Designing a minibinder against an MmcQ/YjbR family protein

The target is an MmcQ/YjbR family DNA-binding protein from a Chloroflexota bacterium.

Target sequence: MNRNDVADLCESLPGSWPDSPWGEDDLVYKLGNRNADGKGGKIFCFVGGGSTGSRPHAISLKADPAIVPALHQQYEAVTFPSYLNKSHWVAITLESDLPDDELEELIVDSYERILSSFSKKQQRLIRGAE

Starting binder sequence: QRYSPSSPYYGEELEILKKEFRALSREIRRAWRELREAAEGSEERARLRALIAALYIIRAAVSAEMLRMMSPEERREWRRSLR

Folding the sequences together gives this model.
Amino acid sequence: MNRNDVADLCESLPGSWPDSPWGEDDLVYKLGNRNADGKGGKIFCFVGGGSTGSRPHAISLKADPAIVPALHQQYEAVTFPSYLNKSHWVAITLESDLPDDELEELIVDSYERILSSFSKKQQRLIRGAE
Amino acid sequence: QRYSPSSPYYGEELEILKKEFRALSREIRRAWRELREAAEGSEERARLRALIAALYIIRAAVSAEMLRMMSPEERREWRRSLR
């Protein structure tokens, strides 16, 4: 999966919306309502800017703290995020040694973990199950 | 402990571990699918999350043992095969 494949998956998730809080190339996907000042919601995926160099692109996801050490041990793709809680978040280098089907499940799991932090009423609104 | 490459059982042990790794990977995929189908807030979701965590921990132990048995070239080839 490349950056566009990750963005497409994130966009397909119910109630997901894109934001660029630090500039044009700082793409994130969020859940929940935006505040009046344009802030708000909770990020479930840091997609980041498109790579313009030779280095592989990386995303950041919220993960089960019980599996975070196992992911780091198993995959070279899994690294520490720069500005996030390292016990609950992982950085994942795309097009590396993490299989695509497992990456998809980790993206969906990050979405569900962030969703579960909302009230049950808000979860129903976000999913669009009205 | 790392196995010696001169052991008559070296190739067999590595292949057994590879089979275990692949089986655990299939179990992880199955458990993720079951989790997506389980009702929110259910006891089944909690059980599946615990199962997924245990499977990841076990597979990491198998992977660590495999990597200790591999040359740098074998490690690179193994990592490519996972993509």

Every structure and every change in binding described here is a computed prediction, and none has been measured.

1. Problem: With the starting binder as the reference, the design to beat, what does Leu82Ile in its third helix do? Solution: The modelled interface is essentially unchanged. Leucine only grazes target Gln74, Asp97 and Pro99, and isoleucine still grazes Gln74 and Pro99. Swapping isomers at so marginal a contact probably matters little, and the reference stands.

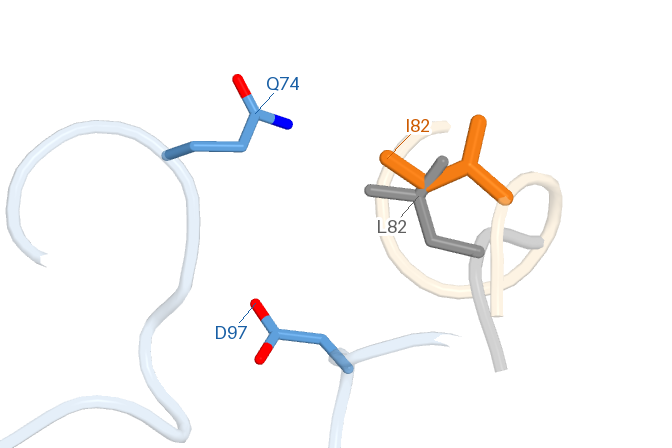
Leu82Ile near target Gln74 and Asp97, with the old side chain gray, the new one orange and target residues blue. Here and below, any dashes link polar atoms that lie close in one sampled model; a bond that most other predictions lack is treated as absent in the text.

2. Problem: How does Ala53Lys, in the second helix, fare? Solution: The modelled interface deteriorates. Alanine skims target Asp64, Ala66 and Ile67, whereas lysine forms a salt bridge with the first and packs against the other two. Binder Arg49 loses its bridge to target Glu112, but the contacts offer no clear explanation. Ala53 stays.

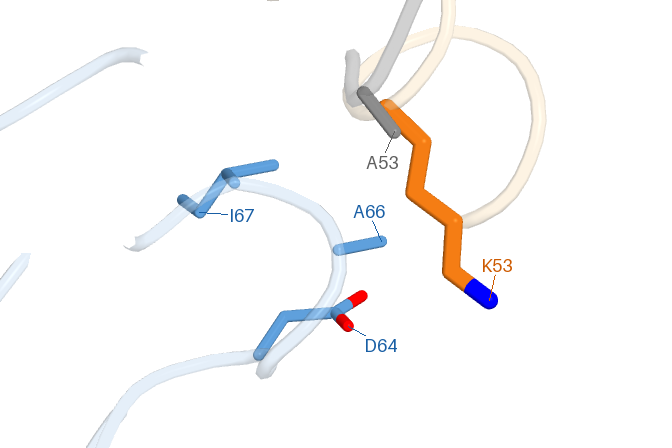
Ala53Lys with target Asp64, Ala66 and Ile67.

3. Problem: What follows from Arg29Asn/Arg49Asn, in the first and second helices? Solution: The modelled interface holds level. Position 29 gives up its salt bridge to target Asp101. Position 49 trades bridges to target Asp109 and Glu112 for a hydrogen bond to target Arg113, formerly a like-charged neighbour. Relief from repulsion may offset the losses. Neither mutation is kept.

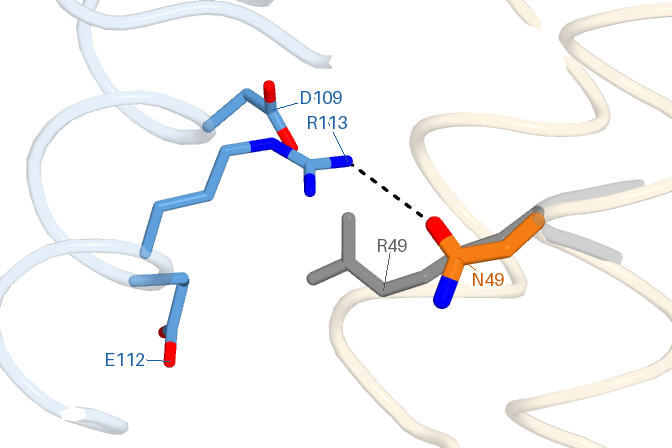
Arg49Asn with target Asp109, Glu112 and Arg113.

4. Problem: What about Arg36Leu/Arg83Gln, in the first helix and at the C-terminus? Solution: Little changes in the modelled interface. Leu36 cannot bridge to target Glu105 as arginine does, but binder Trp32 now hydrogen-bonds to it. Gln83 preserves the hydrogen bond to the backbone of target Ser96, and binder Arg79 gains a bridge to target Asp97. Neighbours seem to compensate, and the reference remains.

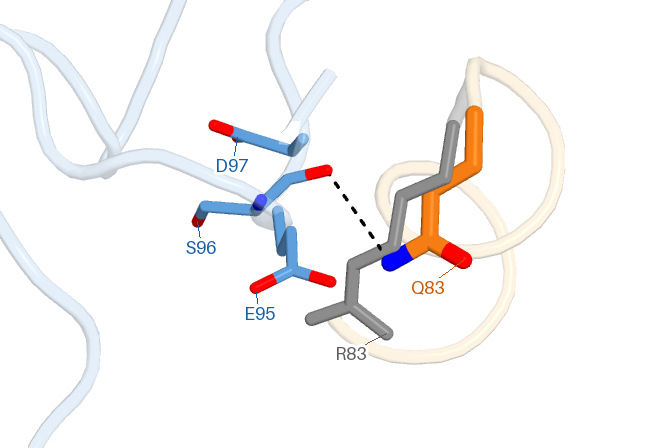
Arg83Gln with target Glu95, Ser96 and Asp97.

5. Problem: Where does Tyr56Arg/Arg83Ile lead? Solution: It makes the modelled interface deteriorate. Tyr56, in the second helix, packs against target Ile67, Leu71 and Glu102 and hydrogen-bonds to Glu102. Arginine bridges to target Glu102 and Glu105 but leaves Leu71, while Ile83 cannot hydrogen-bond through its side chain. A ring may suit this partly hydrophobic patch better than a charge, though neither mutation is isolated. Both are dropped.

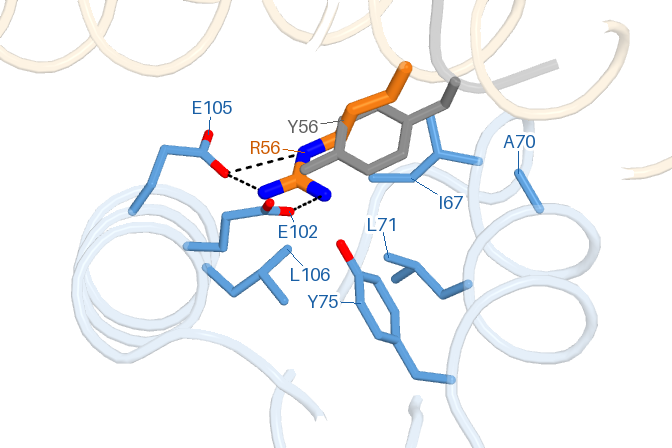
Tyr56Arg amid target residues including Ile67, Leu71, Glu102 and Glu105.

6. Problem: What is the effect of Phe21Lys/Arg36Ser, both in the first helix? Solution: The modelled interface deteriorates sharply, and no reliable binding pose emerges. The pair removes a ring lying against target Gln74 and the bridge to target Glu105. Since candidate 4 tolerates losing Arg36, suspicion falls on the missing ring, though serine is not leucine. The reference stands.

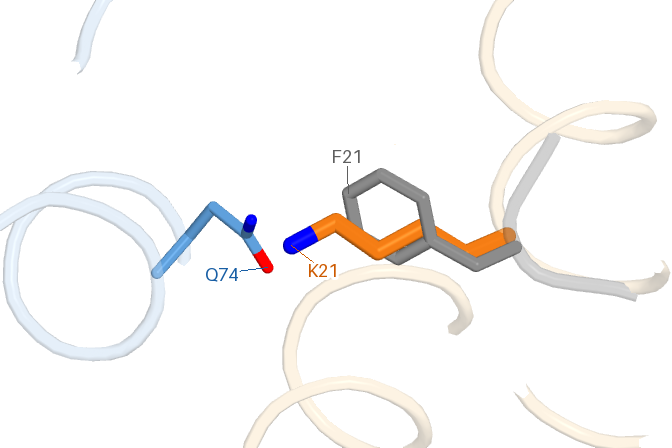
Phe21Lys beside target Gln74, with the candidate laid onto the reference pose.

7. Problem: How does the binder respond to Arg59Tyr/Ala60Lys/Leu82Arg? Solution: A large deterioration of the modelled interface follows, with no trustworthy pose. In the reference's second helix, Arg59 hydrogen-bonds to target Tyr75 and bridges to Glu102, and Ala60 rests against target Ala70. Losing that bridge or crowding the alanine pair could be responsible, as could the new charge at 82. All three are discarded.

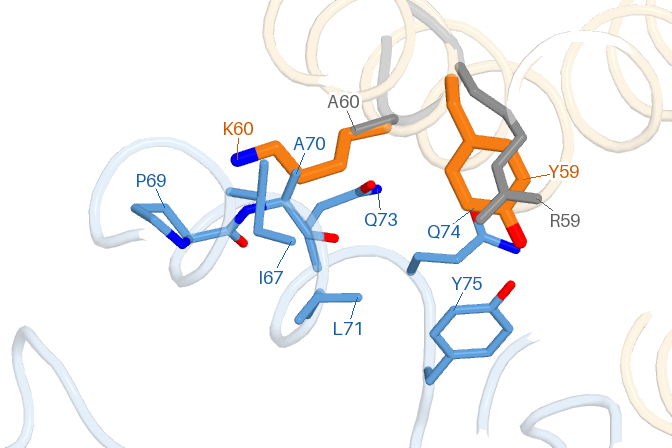
Arg59Tyr and Ala60Lys, laid onto the reference pose, near target residues including Ala70, Gln74 and Tyr75.

8. Problem: What does Phe21Trp do? Solution: The modelled interface improves. Tryptophan keeps the packing against target Gln74 and adds a hydrogen bond to it, which its indole NH allows and phenylalanine cannot offer. Binder Leu82 also settles against target Tyr75, while Arg49 lets go of target Glu112. A broader ring with a polar edge apparently suits this site, and the candidate becomes the reference.

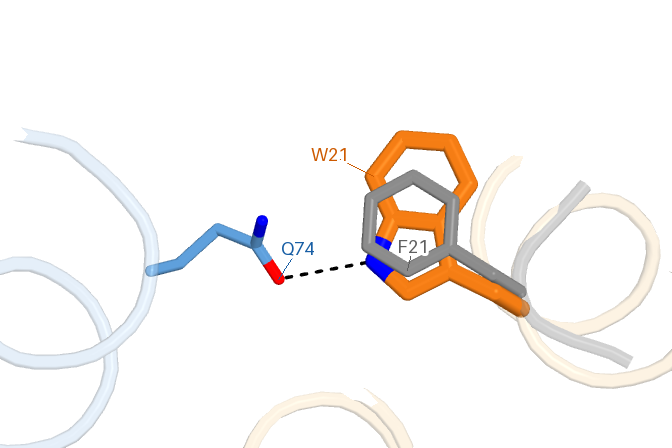
Phe21Trp with target Gln74.

9. Problem: What comes of Ala60Gly/Ser63Ala in the second helix? Solution: Here the modelled interface improves. Gly60 trades packing on target Ala70 for a backbone hydrogen bond to target Gln73. Ala63 and Trp21 make no hydrogen bond to target Gln74, but Arg59 and the backbone of Tyr56 now do, and Arg59 packs against target Tyr75. Smaller side chains may let the helix sit closer. Both mutations enter the reference, sharing the credit.

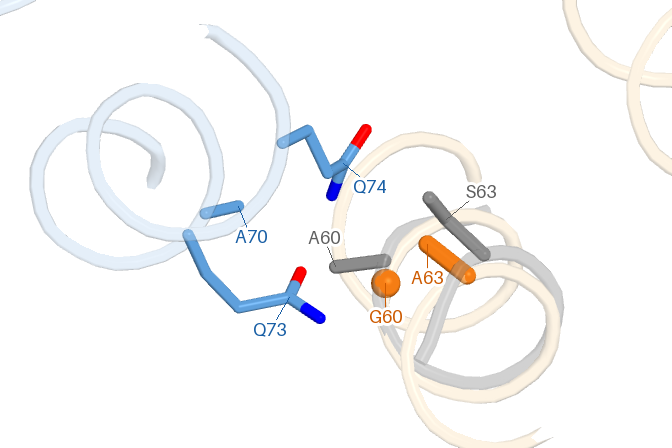
Ala60Gly and Ser63Ala with target Ala70, Gln73 and Gln74.

10. Problem: How does Glu40Phe, in the loop after the first helix, turn out? Solution: The modelled interface deteriorates greatly. Glutamate's salt bridge to target Arg127 gives way to packing against target Glu112, Leu115 and Arg127, and binder Arg59 stops packing on target Tyr75. A wholly nonpolar ring probably fits poorly among these charges, so Glu40 stays.

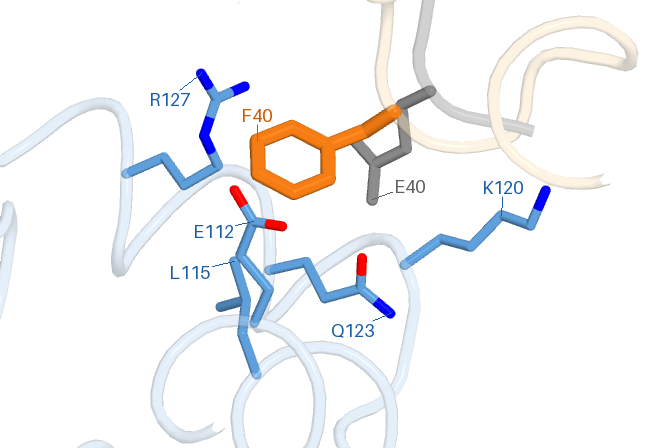
Glu40Phe with target Glu112, Leu115, Lys120, Gln123 and Arg127.

11. Problem: What happens with Arg29Leu? Solution: The modelled interface is about as good as before. Leucine forfeits the bridge to target Asp101 but packs against both Asp101 and Glu102, and binder Arg36 gains contact with target Val108. As candidate 3 suggests, this bridge looks dispensable. The reference is unchanged.

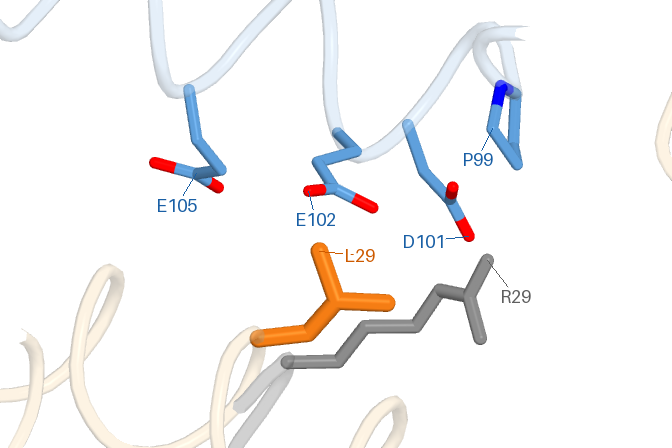
Arg29Leu with target Pro99, Asp101, Glu102 and Glu105.

12. Problem: What results from Arg29Lys/Arg49Ala/Ala64Lys? Solution: The modelled interface deteriorates severely, and the binder shifts. Lys29 loses the bridge to target Asp101, and Ala49 leaves target Asp109 for Asp64 and Ile67. Lys64, replacing a second-helix alanine that brushes target Gln73, finds no lasting partner. Binder Tyr56 also loses target Glu102, so the cost may lie in the displacement, whichever mutation causes it. None is retained.

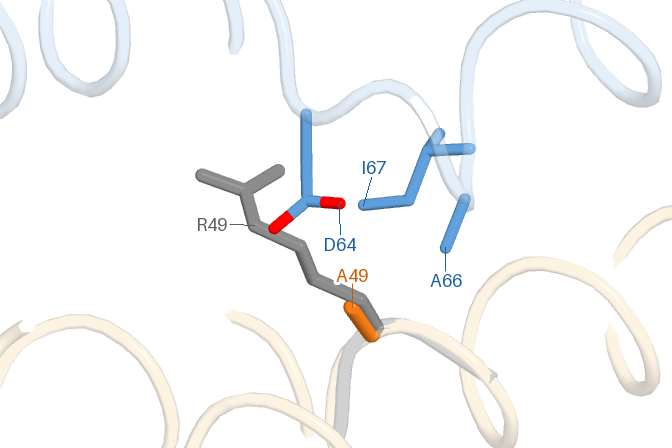
Arg49Ala with target Asp64, Ala66 and Ile67, the reference binder laid onto the new pose.

13. Problem: What does Glu40Phe/Arg76Ala produce? Solution: The deterioration of the modelled interface is large. Phe40 again replaces the bridge to target Arg127 with packing, and the hydrogen bonds from binder Tyr56 and Arg59 to target Gln74 vanish. Position 76, in the third helix, has no stable target contact either way. Candidate 10 shows that phenylalanine alone can do this much harm, and the pair is dropped.

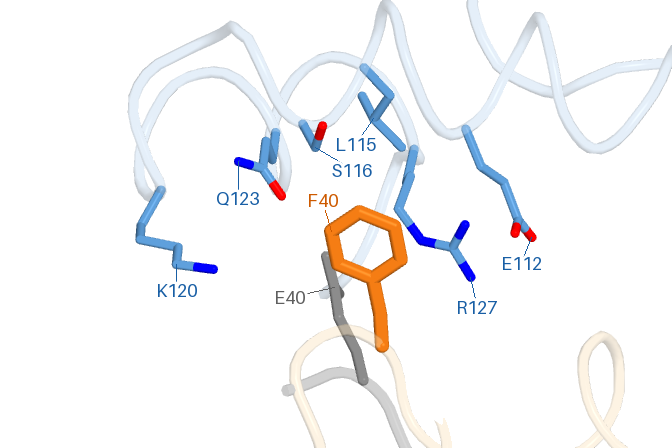
Glu40Phe among target residues including Glu112, Leu115, Ser116, Gln123 and Arg127.

14. Problem: How does Arg45His/Tyr56Arg/Ala63Tyr, all in the second helix, compare? Solution: The modelled interface deteriorates drastically, leaving no dependable pose. Arg45 only brushes target Glu112 in the reference, so the likelier causes are losing the Tyr56 ring and forcing a bulky residue in beside target Gln73 and Gln74. The reference is retained.

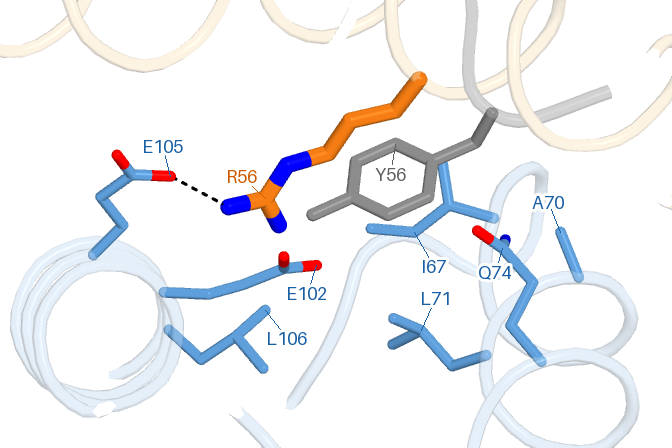
Tyr56Arg among target residues including Ile67, Leu71, Gln74 and Glu102.

15. Problem: What does Glu40Asn bring? Solution: It brings a deterioration in the modelled interface, milder than with phenylalanine. Asparagine still reaches target Arg127, but through a hydrogen bond instead of a salt bridge. A neutral polar group seems to recover only part of what the charge supplies here. Glu40 remains.

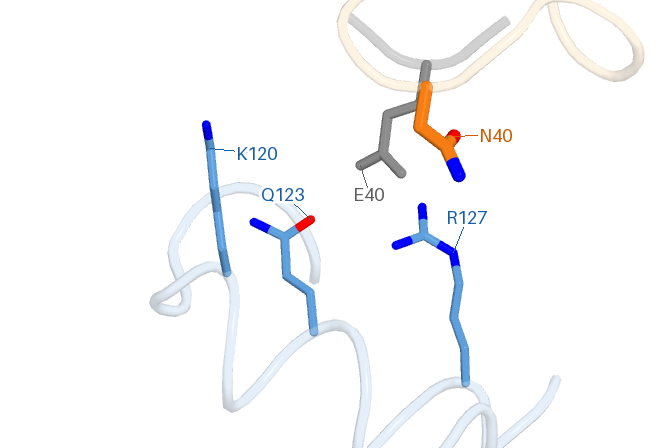
Glu40Asn with target Lys120, Gln123 and Arg127.

16. Problem: What is the outcome of Arg29Leu/Arg45His/Met66Leu? Solution: The modelled interface improves. Leu29 packs against target Asp101 and Glu102 as in candidate 11, while His45 and Leu66, both in the second helix, have no persistent target contact. Binder Glu40 exchanges target Arg127 for Lys120. Arg29Leu alone is neutral, so the other mutations presumably contribute, but the contacts do not show how. All three join the reference.

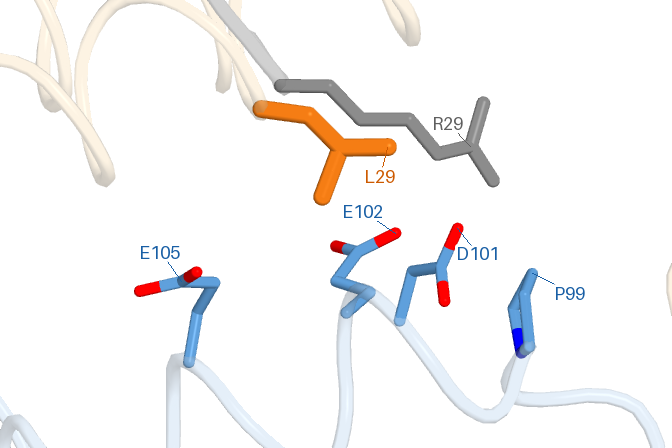
Arg29Leu beside target Pro99, Asp101, Glu102 and Glu105.

17. Problem: Where does Arg49Ser/Arg59Tyr leave the design? Solution: Its modelled interface deteriorates steeply, with no credible pose. The pair removes Arg49's bridge to target Asp109 and the arginine at 59 that links target Gln74, Tyr75 and Glu102. Candidate 3 tolerates losing Arg49, and candidate 7 also fails with Tyr59, which points to position 59 without proving it. Both arginines stay.

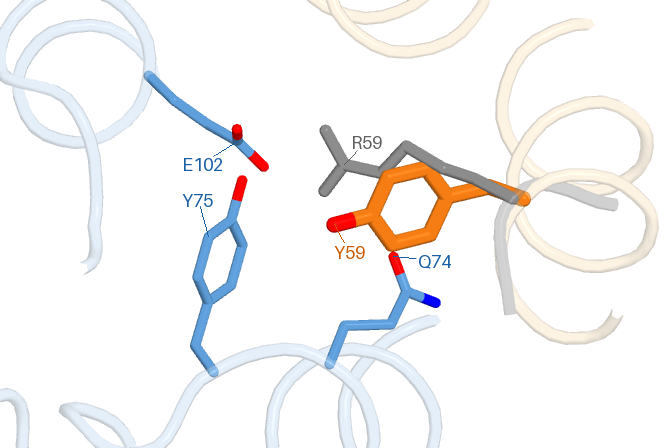
Arg59Tyr with target Gln74, Tyr75 and Glu102, the candidate laid onto the reference pose.

18. Problem: What does Tyr56Met do? Solution: The modelled interface deteriorates by a wide margin. Methionine keeps the packing on target Ile67 and Leu71 and the backbone hydrogen bond to Gln74, but loses Ala70 and Glu102. Binder Trp21 and Gly60 also lose their holds on target Gln74 and Gln73, respectively. Hydrophobicity alone seems insufficient without tyrosine's rigid ring and hydroxyl, and Tyr56 is kept.

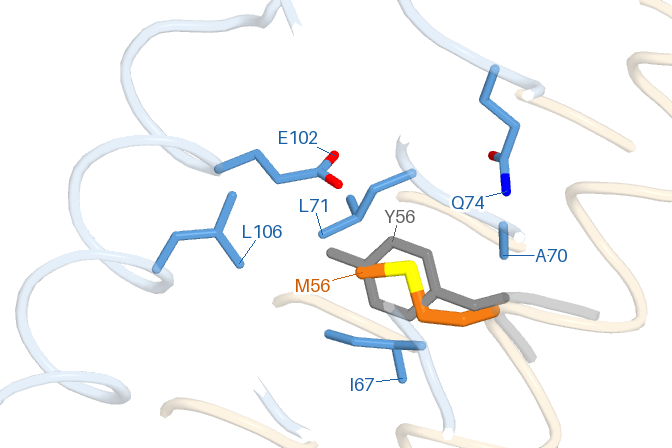
Tyr56Met among target residues including Ile67, Ala70, Leu71 and Glu102.

19. Problem: How does Glu40Tyr/Ala64Thr fare? Solution: The modelled interface neither improves nor deteriorates appreciably. Tyr40 gives up the bridge to target Lys120 but packs against and hydrogen-bonds to target Ser116. Thr64 hydrogen-bonds to target Gln73, and binder Arg49 gains a bridge to target Asp64. Tyrosine's hydroxyl may make a ring acceptable here, or the other gains may mask a loss. The reference stands.

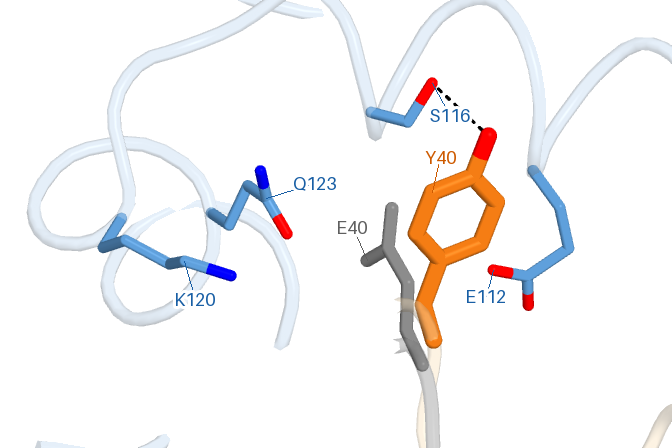
Glu40Tyr with target Glu112, Ser116, Lys120 and Gln123.

The best design overall is candidate 16, which carries Phe21Trp/Arg29Leu/Arg45His/Ala60Gly/Ser63Ala/Met66Leu. Its modelled interface is confidently predicted and greatly improved over the start.

Final binder sequence: QRYSPSSPYYGEELEILKKEWRALSREILRAWRELREAAEGSEEHARLRALIAALYIIRGAVAAELLRMMSPEERREWRRSLR

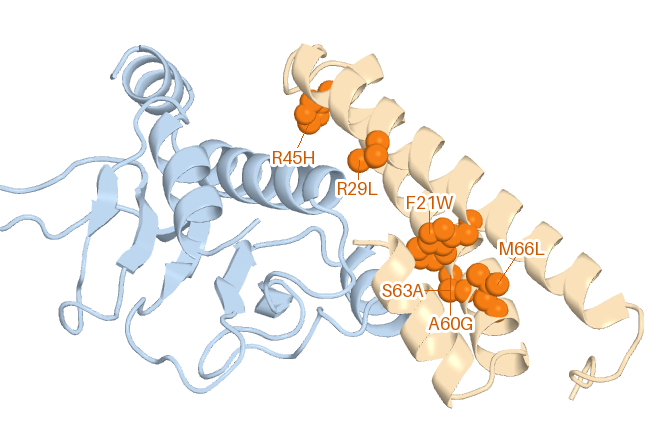
The final complex, with the target pale blue, the binder pale orange and side chains that differ from the start as orange spheres.

What does this target want? The predictions favor a binder centred on Tyr56, with its ring against target Ile67, Ala70 and Leu71 and its hydroxyl available to Glu102. Beside it they favor Arg59, linking target Gln74, Tyr75 and Glu102, and a large aromatic at 21, with tryptophan ahead of phenylalanine. Small residues at 60 and 63, tested as a pair, appear to let the binder's backbone reach target Gln73 and Gln74. Binder Trp32 packs against target Ile67, Glu105 and Asp109, although its importance is untested.

Toward the edge, the predictions favor glutamate at 40, facing target Lys120 or Arg127, with tyrosine tolerated alongside Thr64. Binder positions 29, 36, 49, 82 and 83 each accept at least one substitute. The changes to avoid are replacing Tyr56, phenylalanine or asparagine at 40, and lysine at 53. On the weaker evidence of combined mutations, so are lysine at 21, tyrosine at 59 and bulk at 60 or 63. An added salt bridge does not by itself improve predicted binding, and preserving the fit around Tyr56 seems to matter more.